The binder covered an acidic surface on a type II toxin-antitoxin system MqsR family toxin from Piscirickettsia. Helices and a connecting loop displayed aspartates and glutamates there, beside a turn between strands that carried another glutamate among hydrophobic side chains.

Target sequence: MIKKGTSFTKPTYCLDSIKAEFDRVESLRMTGIASRSIAELDFTLQDVVDCIQELEDNNFYKTMAPYTKGFTANHDVYKINYLEVDLYIKFQKVKDFFIVSFKEE

Starting antibody Fv: VH: QVQLQQSGPELVKPGASVKISCKASGYTFTKYLVSWVKQRPGEGPEWIGRILPSIGRTSSTGKFKDKATLTADKSSNTAYIHLSSLTSEDSAVYFCARIRPRNILDYWGQGTTLTVSS VL: DIQMTQSPASLSASVGEAVTITCRLSENIYGWLAWYQQKQGKSPQLLVYRGNKLAEGVPSRFSGSGSGTQFSLKINSLQPEDFGTYYCQHVYQDIYTFGGGTKLEIK

Structure prediction before any mutation:
């Protein structure tokens, strides 16, 4: 069965690479769940870009293995207080980087 | 006490430029975006754009892209809007406002009346 | 494009009455509306955010409601200081949009 809840203390992905990818609204790629959460926060897409550009290594929280056996990518989780909102942000890279979660914790 | 104090009224001729200031106090200037809003007499507010003072990043509607330039000076806690190539259509009250998280405008400046007259 | 219609455009009411102002969106944006009050010659002031939360210092006679495509601001037991113009506001695709306004006047 899928290895549930496994986490790691080192990021899988280079944060500078994530920031280079998500440096403008047009380059954002995110899941439908992430998009809905952003809208429910009343965040603009520019807020998402600006928030990601504020991330630093000390915002890294954990890396999570995917639930599905035969999956393609780990998830790196970051936490940041941005504009007085405590955010939980999750990235993965399969072919391209994706924002998997962007939500208030 | 959060305050946004704007510069005084401006009377200018068509074709001129003007710079309106918005000095913030009572909060950490770099932690909140500042928005600019135009309001013509008898009309509702119209959003111009915003600036994130910590890094100077701006965004605005396409309508104001070539009309308005937004800047911020972190050392003086002051945001600015520069309006160029003024016409009578630019006559309005201009407000700055602090953007609270979730993109609401929680504190507003008192407004700066701009009159463009020949 | 998302169309937002604020209604009514004007409203006459007496002190002590209750009134409701509505903003309707042409489709669900999954976000919330804010409500502002503007008195003649003054800047707008935030009343309600995230659909139903009162800004600091706003009296409890104000309440917001709604979700999805329809949002309302209700004022119970109008006071003399409540007359003015009210605006809803949302953000969608990085654009801030205000409603057309509702002018609330003394009957």
């Amino acid at each position: 069965m899928i290895k549930k809840g496994t986490s790691f203390t080192k990021p899988t992905y280079c944060l500078d690479s994530i920031k280079a990818e998500f440096d403008r609204v047009e380059s954002l790629r995110m899941t439908g769940i992430a998009s809905r959460s952003i809208a429910e926060l009343d965040f603009t897409l520019q807020d998402v870009v600006d928030c990601i550009q504020e991330l630093e290594d000390n915002n890294f929280y954990k890396t999570m293995a995917p639930y599905t056996k035969g999956f393609t990518a780990n998830h790196d989780v970051y936490k940041i207080n941005y504009l007085e909102v405590d955010l939980y942000i999750k990235f993965q890279k399969v072919k391209d980087f994706f924002i998997v979660s962007f939500k208030e914790e | 006490q959060v305050q946004l104090q704007q510069s005084g009224p401006e009377l200018v001729k068509p074709g001129a430029s003007v710079k309106i200031s918005c000095k913030a106090s009572g909060y950490t200037f770099t932690k909140y975006l500042v928005s600019w809003v135009k309001q013509r007499p008898g009309e509702g507010p119209e959003w111009i754009g915003r600036i994130l003072p910590s890094i100077g990043r701006t965004s605005s509607t396409g309508k104001f892209k070539d009309k308005a330039t937004l800047t911020a000076d972190k050392s003086s806690n002051t945001a600015y809007i520069h309006l160029s190539s003024l016409t009578s259509e630019d006559s309005a009250v201009y407000f700055c406002a602090r953007i609270r998280p979730r993109n609401i405008l929680d504190y507003w400046g008192q407004g700066t009346t701009l009159t463009v007259s020949s | 494009d998302i169309q937002m219609t604020q209604s009514p455009a004007s409203l006459s009411a007496s002190v002590g009455e209750a009134v409701t102002i509505t903003c309707r969106l042409s489709e669900n944006i999954y976000g919330w509306l804010a409500w502002y009050q503007q008195k003649q010659g003054k800047s707008p002031q935030l009343l309600v955010y995230r659909g139903n939360k009162l800004a600091e210092g706003v009296p409890s006679r104000f309440s917001g409601s709604g979700s999805g495509t329809q949002f309302s601001l209700k004022i119970n037991s109008l006071q003399p200081e409540d007359f003015g113009t009210y605006y809803c506001q949302h953000v969608y695709q990085d654009i801030y949009t205000f409603g057309g306004g509702t002018k609330l006047e003394i009957k």

All structures, and every verdict on whether an edit improved, impaired or maintained binding, were computed rather than measured. Numbering runs sequentially along each chain instead of following an antibody scheme, and residues without a heavy-chain or light-chain label belong to the target.

At the start, heavy-chain CDR-H2 faced Thr44, Gln46, Asp47 and Asp50, while CDR-H1 met Leu83 and Glu84. CDR-H3 reached from that turn to Asp42, and the light-chain loops lay mainly along the stretch from Glu40 to Gln46.

## Round 1

Heavy-chain I55N/light-chain D94R was predicted to weaken binding and was dropped. Heavy-chain Ile55 had only grazed Asp50 and Glu54, whereas light-chain Asp94 had hydrogen-bonded to the backbone of Leu45 and Gln46. Arginine cannot accept such bonds, a plausible cost, but the variant had no reliable pose and neither edit was tested alone.

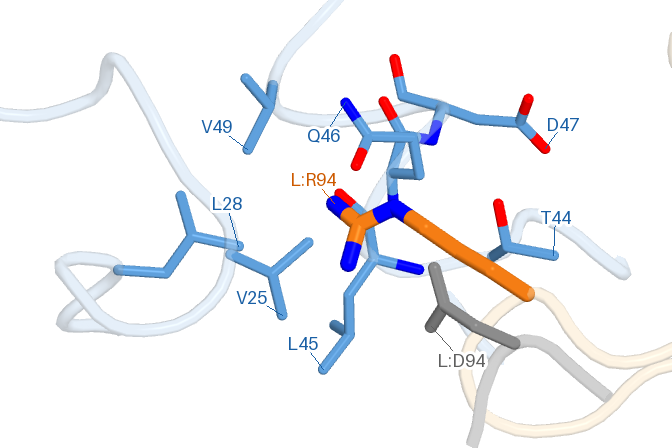
Light-chain D94R near Thr44, Leu45 and Gln46, overlaid on the earlier pose, with the old side chain gray, the new one orange and target residues blue. Dashes in these pictures mark polar contacts in a single prediction; a bond that most other predictions lack is treated as absent in the text.

## Round 2

Heavy-chain I55R was predicted to be neutral, so the starting design stayed. Arginine might have complemented Asp50 and Glu54, which isoleucine brushed, but the modelled complex was too uncertain to show any pairing.

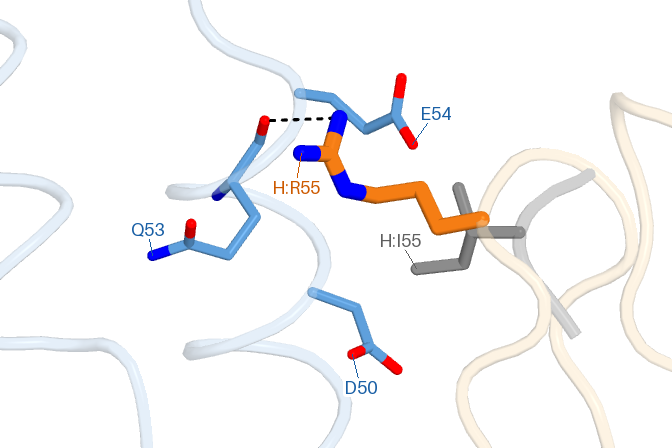
Heavy-chain I55R beside Asp50, Gln53 and Glu54.

## Round 3

Heavy-chain R57S/light-chain W32I was expected to be a much stronger binder and became the best design so far. Heavy-chain Arg57 had rested against Gln46 and formed a salt bridge with Asp50. Serine hydrogen-bonded to Asp50 instead, and heavy-chain Arg50 gained a salt bridge to it. Light-chain Ile32 stayed against Asp42 without tryptophan's backbone hydrogen bond.

Elsewhere, heavy-chain Lys31 gained hydrogen bonding to Asn81, while some contacts with Glu40, Leu41 and Thr44 disappeared. Smaller side chains may have let the interface settle differently, though neither edit can be credited alone.

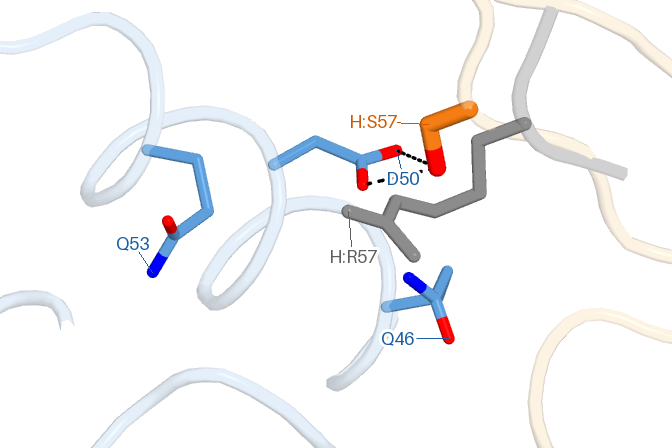
Heavy-chain R57S with Gln46, Asp50 and Gln53.

## Round 4

With heavy-chain S57Q, the design was predicted to bind far worse, and serine was kept. Its hydrogen bond to Asp50 gave way to an unresolved pose. Since glutamine can also donate hydrogen bonds, length was the likelier problem.

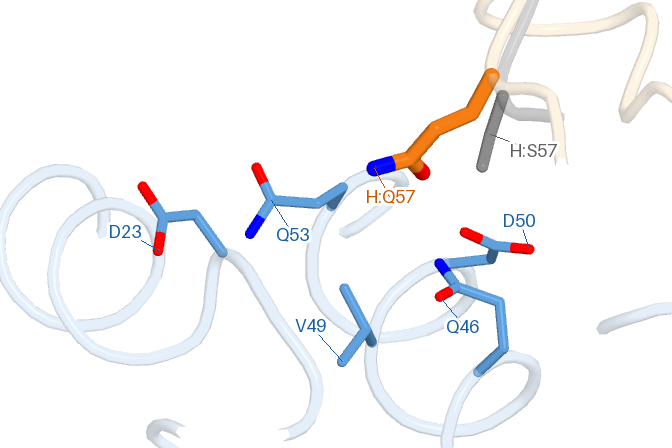
Heavy-chain S57Q near Gln46, Val49, Asp50 and Gln53.

## Round 5

Heavy-chain N103L was expected to leave binding about unchanged and was not adopted. In CDR-H3, asparagine had hydrogen-bonded to the Asp42 backbone, whereas leucine lay against Asp42 and Thr44. The added packing may have offset the lost bond.

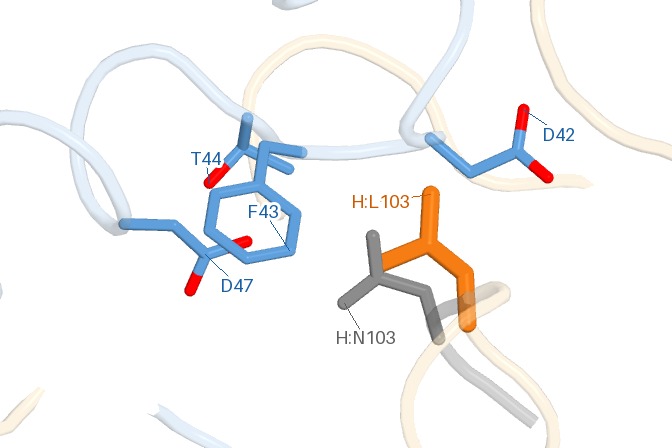
Heavy-chain N103L beside Asp42, Thr44 and Asp47.

## Round 6

Heavy-chain L52G/I55E was predicted to be strongly deleterious and was discarded. Leucine had contacted Asp50 and Tyr82, and isoleucine Asp50 and Glu54. The variant could not be placed reliably. Glycine removed a packing side chain and glutamate brought negative charge toward carboxylates, so either could have contributed.

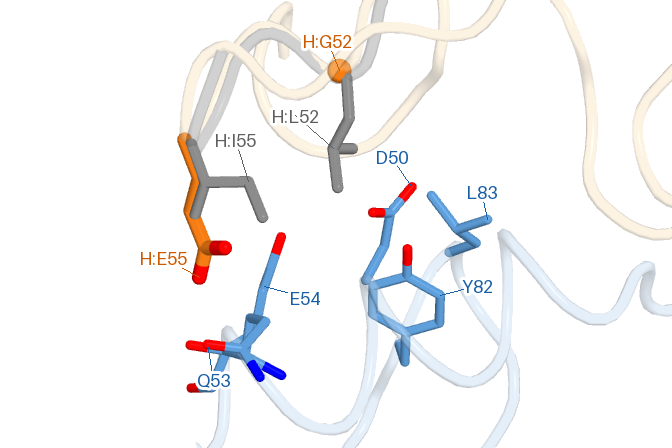
Heavy-chain L52G/I55E overlaid on the earlier pose, near Asp50, Glu54 and Tyr82.

## Round 7

Heavy-chain P101K was predicted to strengthen binding and was carried forward. Proline in CDR-H3 had touched Leu83 and Val85, while lysine touched only Val85, so the contacts did not explain the gain. Positive charge near Glu84 or a freer backbone might have mattered.

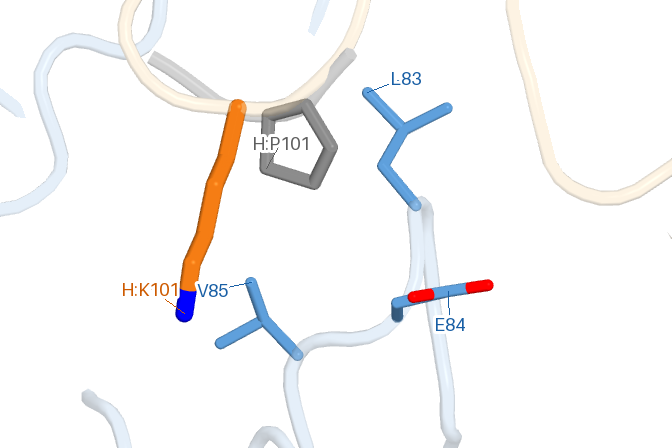
Heavy-chain P101K alongside Leu83, Glu84 and Val85.

## Round 8

Heavy-chain R50H was expected to hurt badly, so arginine remained. It had formed a salt bridge with Asp50, and no dependable pose emerged with histidine. Being shorter and mostly uncharged, histidine probably could not replace that pairing.

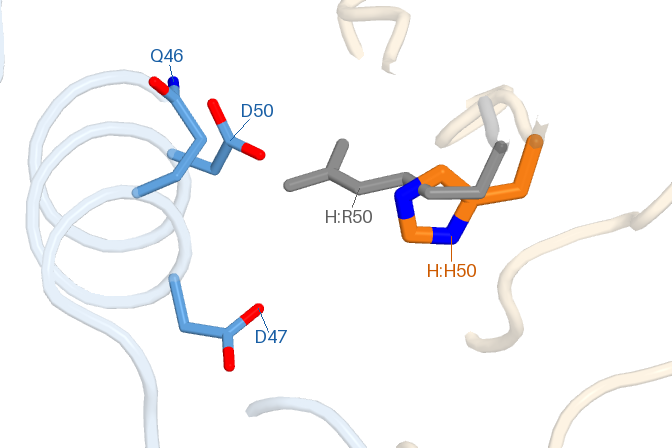
Heavy-chain R50H with Gln46, Asp47 and Asp50.

## Round 9

The pair heavy-chain R50K/I55F was predicted to bind far worse and was rejected. The salt bridge from arginine to Asp50 and isoleucine's packing against Asp50 and Glu54 gave way to an uncertain pose. Lysine kept the charge but may have lacked arginine's reach, or phenylalanine may have crowded the helix.

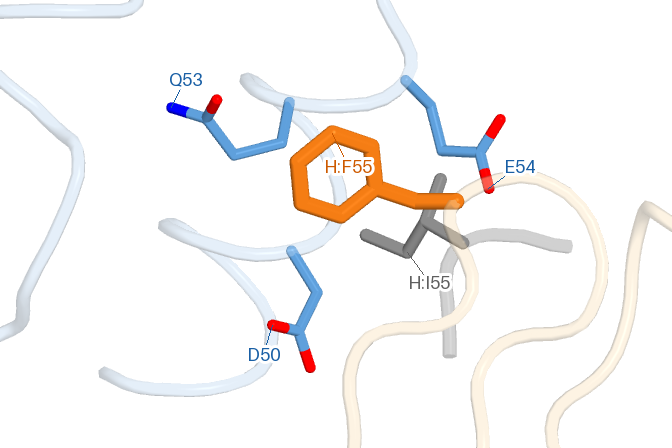
Heavy-chain I55F near Asp50, Gln53 and Glu54.

## Round 10

Heavy-chain I104R was predicted to be beneficial and joined the best design so far. Neither side chain at this CDR-H3 position touched the target consistently. Light-chain Asp94 gained a hydrogen bond to the Gln46 backbone and lost a close like-charge approach to Asp47, while heavy-chain contacts with Asn81 and Tyr82 lapsed. The benefit may have been indirect, through that shift or longer-range attraction to the acidic surface.

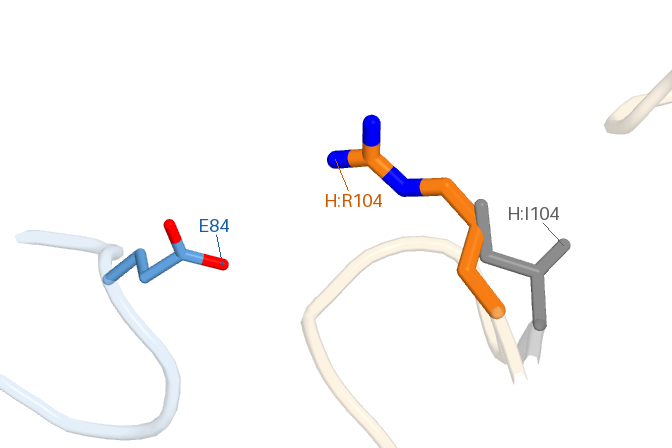
Heavy-chain I104R shown with Glu84.

## Round 11

Heavy-chain R50S was predicted to weaken binding sharply and was not kept. By then arginine bridged to both Asp47 and Asp50. The serine variant had no trustworthy pose, and a small neutral side chain presumably could not serve those carboxylates.

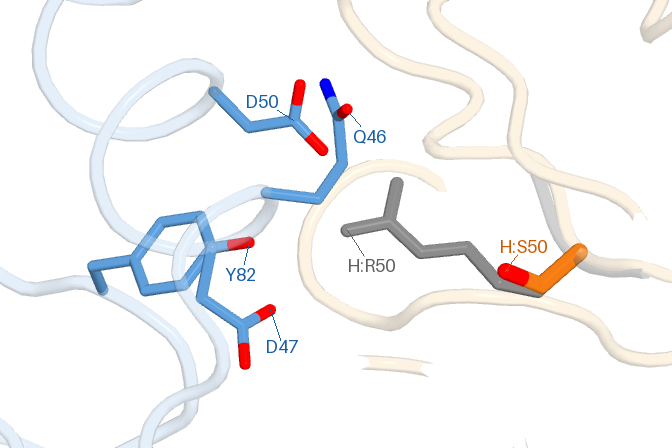
Heavy-chain R50S overlaid on the earlier pose, with Gln46, Asp47, Asp50 and Tyr82.

## Round 12

A much weaker binder was expected from heavy-chain L52D, so leucine stayed. It had lain against Asp50 and Glu54. Repulsion between those residues and aspartate was a reasonable inference, although the new arrangement could not be modelled with confidence.

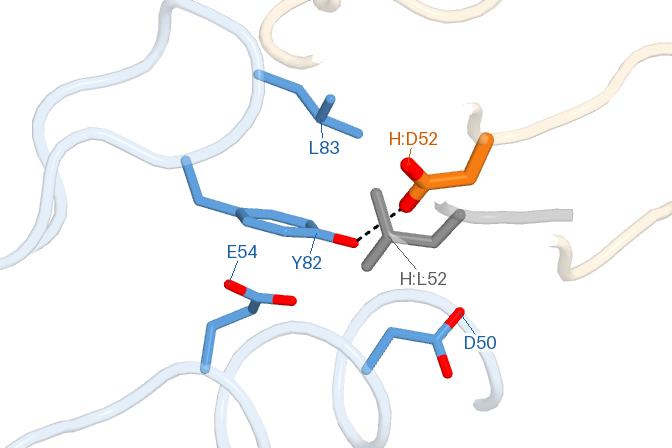
Heavy-chain L52D near Asp50, Glu54, Tyr82 and Leu83.

## Round 13

Heavy-chain R100Q was expected to hurt and was set aside. This CDR-H3 arginine had leaned on Glu84 and formed a salt bridge with it, whereas glutamine held no lasting contact. Among other shifts, heavy-chain Lys31 picked up contacts with Asn81 and Glu84, and heavy-chain Arg50 lost its bridge to Asp47. The missing charge pairing likely outweighed the gains.

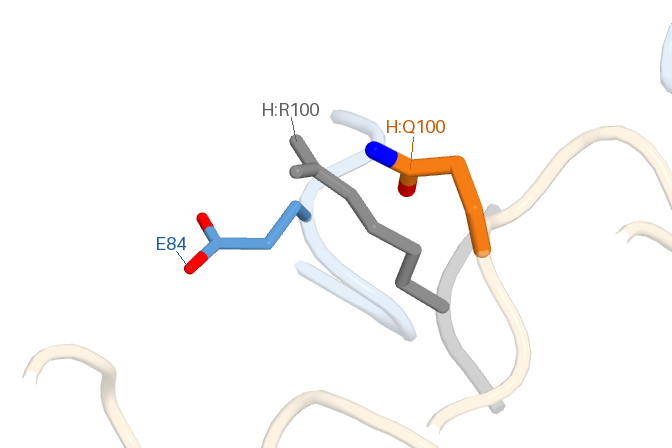
Heavy-chain R100Q beside Glu84.

## Round 14

Heavy-chain R100V/light-chain I32L was predicted to be deleterious, and neither edit was retained. Valine lost the Glu84 salt bridge, while leucine met Asp42 as isoleucine had. Light-chain Asp94 also lost its Gln46 backbone bond and came close to the like-charged Asp47. Round 13 made the missing arginine the likelier cause, without clearing leucine.

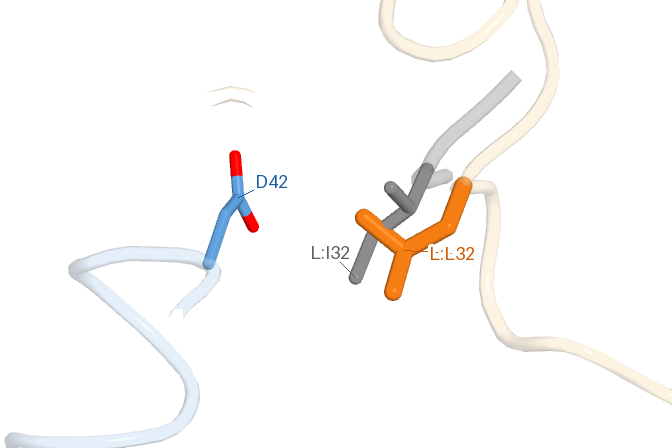
Light-chain I32L next to Asp42.

## Round 15

Light-chain R50K was predicted to bind far worse, leaving the best design so far unchanged. In CDR-L2, lysine preserved arginine's salt bridge with Asp42 but not its packing there. Light-chain Asp94 lost its Gln46 backbone bond, while heavy-chain Leu52 regained Tyr82. Arginine's broad, flat tip may have mattered beyond its charge, though these modest changes only partly explained so large a loss.

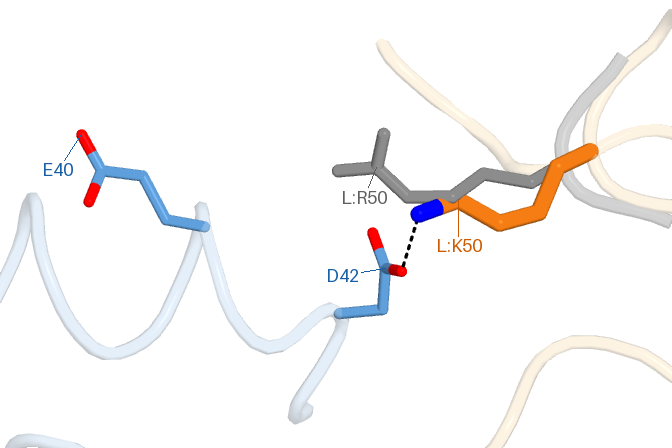
Light-chain R50K with Glu40 and Asp42.

## Round 16

Heavy-chain L52Y/S54K was expected to help and was adopted. Tyrosine kept leucine's contacts with Asp50 and Glu54, reached Tyr82 and hydrogen-bonded to Glu54. Lysine replaced serine's hydrogen bond to Glu54 with a salt bridge. Light-chain Asp94 also gained contact with Leu45 and lost a hydrogen bond to Thr44. Both new side chains appeared to suit Glu54, but their contributions were not separated.

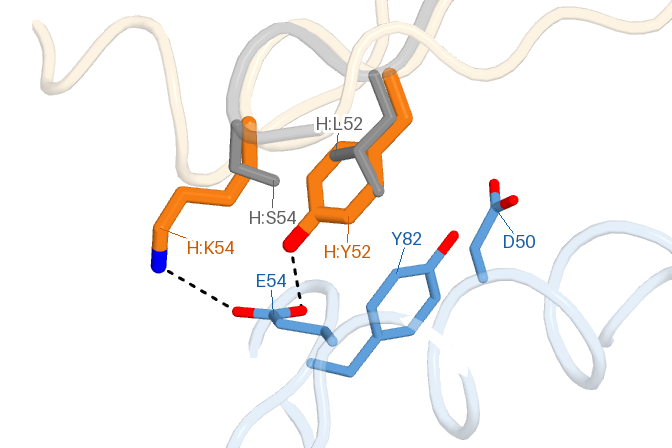
Heavy-chain L52Y/S54K beside Asp50, Glu54 and Tyr82.

## The resulting design

The best design overall came from round 16 and carried heavy-chain L52Y/S54K/R57S/P101K/I104R with light-chain W32I. It was predicted to bind far better than the start, with a confidently modelled interface.

Final sequence: VH: QVQLQQSGPELVKPGASVKISCKASGYTFTKYLVSWVKQRPGEGPEWIGRIYPKIGSTSSTGKFKDKATLTADKSSNTAYIHLSSLTSEDSAVYFCARIRKRNRLDYWGQGTTLTVSS VL: DIQMTQSPASLSASVGEAVTITCRLSENIYGILAWYQQKQGKSPQLLVYRGNKLAEGVPSRFSGSGSGTQFSLKINSLQPEDFGTYYCQHVYQDIYTFGGGTKLEIK

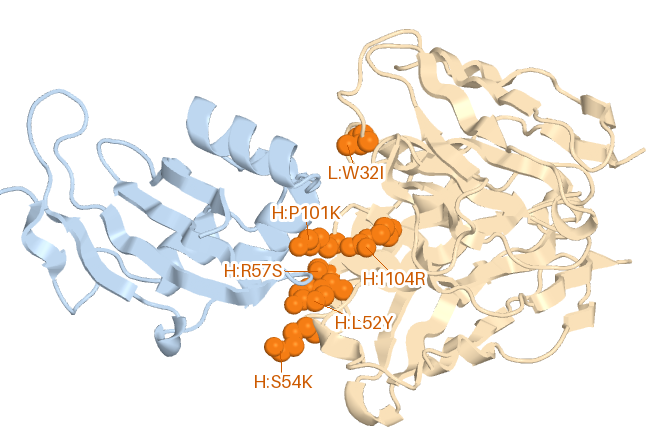
The whole final complex, with the target pale blue, the binder pale orange and side chains that differ from the start as orange spheres.

## What the target wanted

The predictions favored positive charge of the right shape against the target's carboxylates. The clearest anchors were heavy-chain Arg50 at Asp47 and Asp50, light-chain Arg50 at Asp42, and heavy-chain Arg100 at Glu84. Heavy-chain Lys101 and Arg104 were each predicted to help further, although heavy-chain Arg55 showed that extra charge did not always pay.

Along the helix, the predictions favored a small hydrogen-bonding serine at heavy-chain position 57 and, as a pair, heavy-chain Tyr52 and Lys54 around Glu54. Light-chain Ile32 against Asp42 and light-chain Asp94 at the Leu45 and Gln46 backbone also fitted, though both were tested only in combined edits. Heavy-chain position 103 accepted asparagine or leucine.

The changes to avoid, as computed, were acidic residues facing Asp50 and Glu54, a longer side chain such as glutamine at heavy-chain position 57, and replacement of the anchoring arginines, even by lysine at light-chain position 50.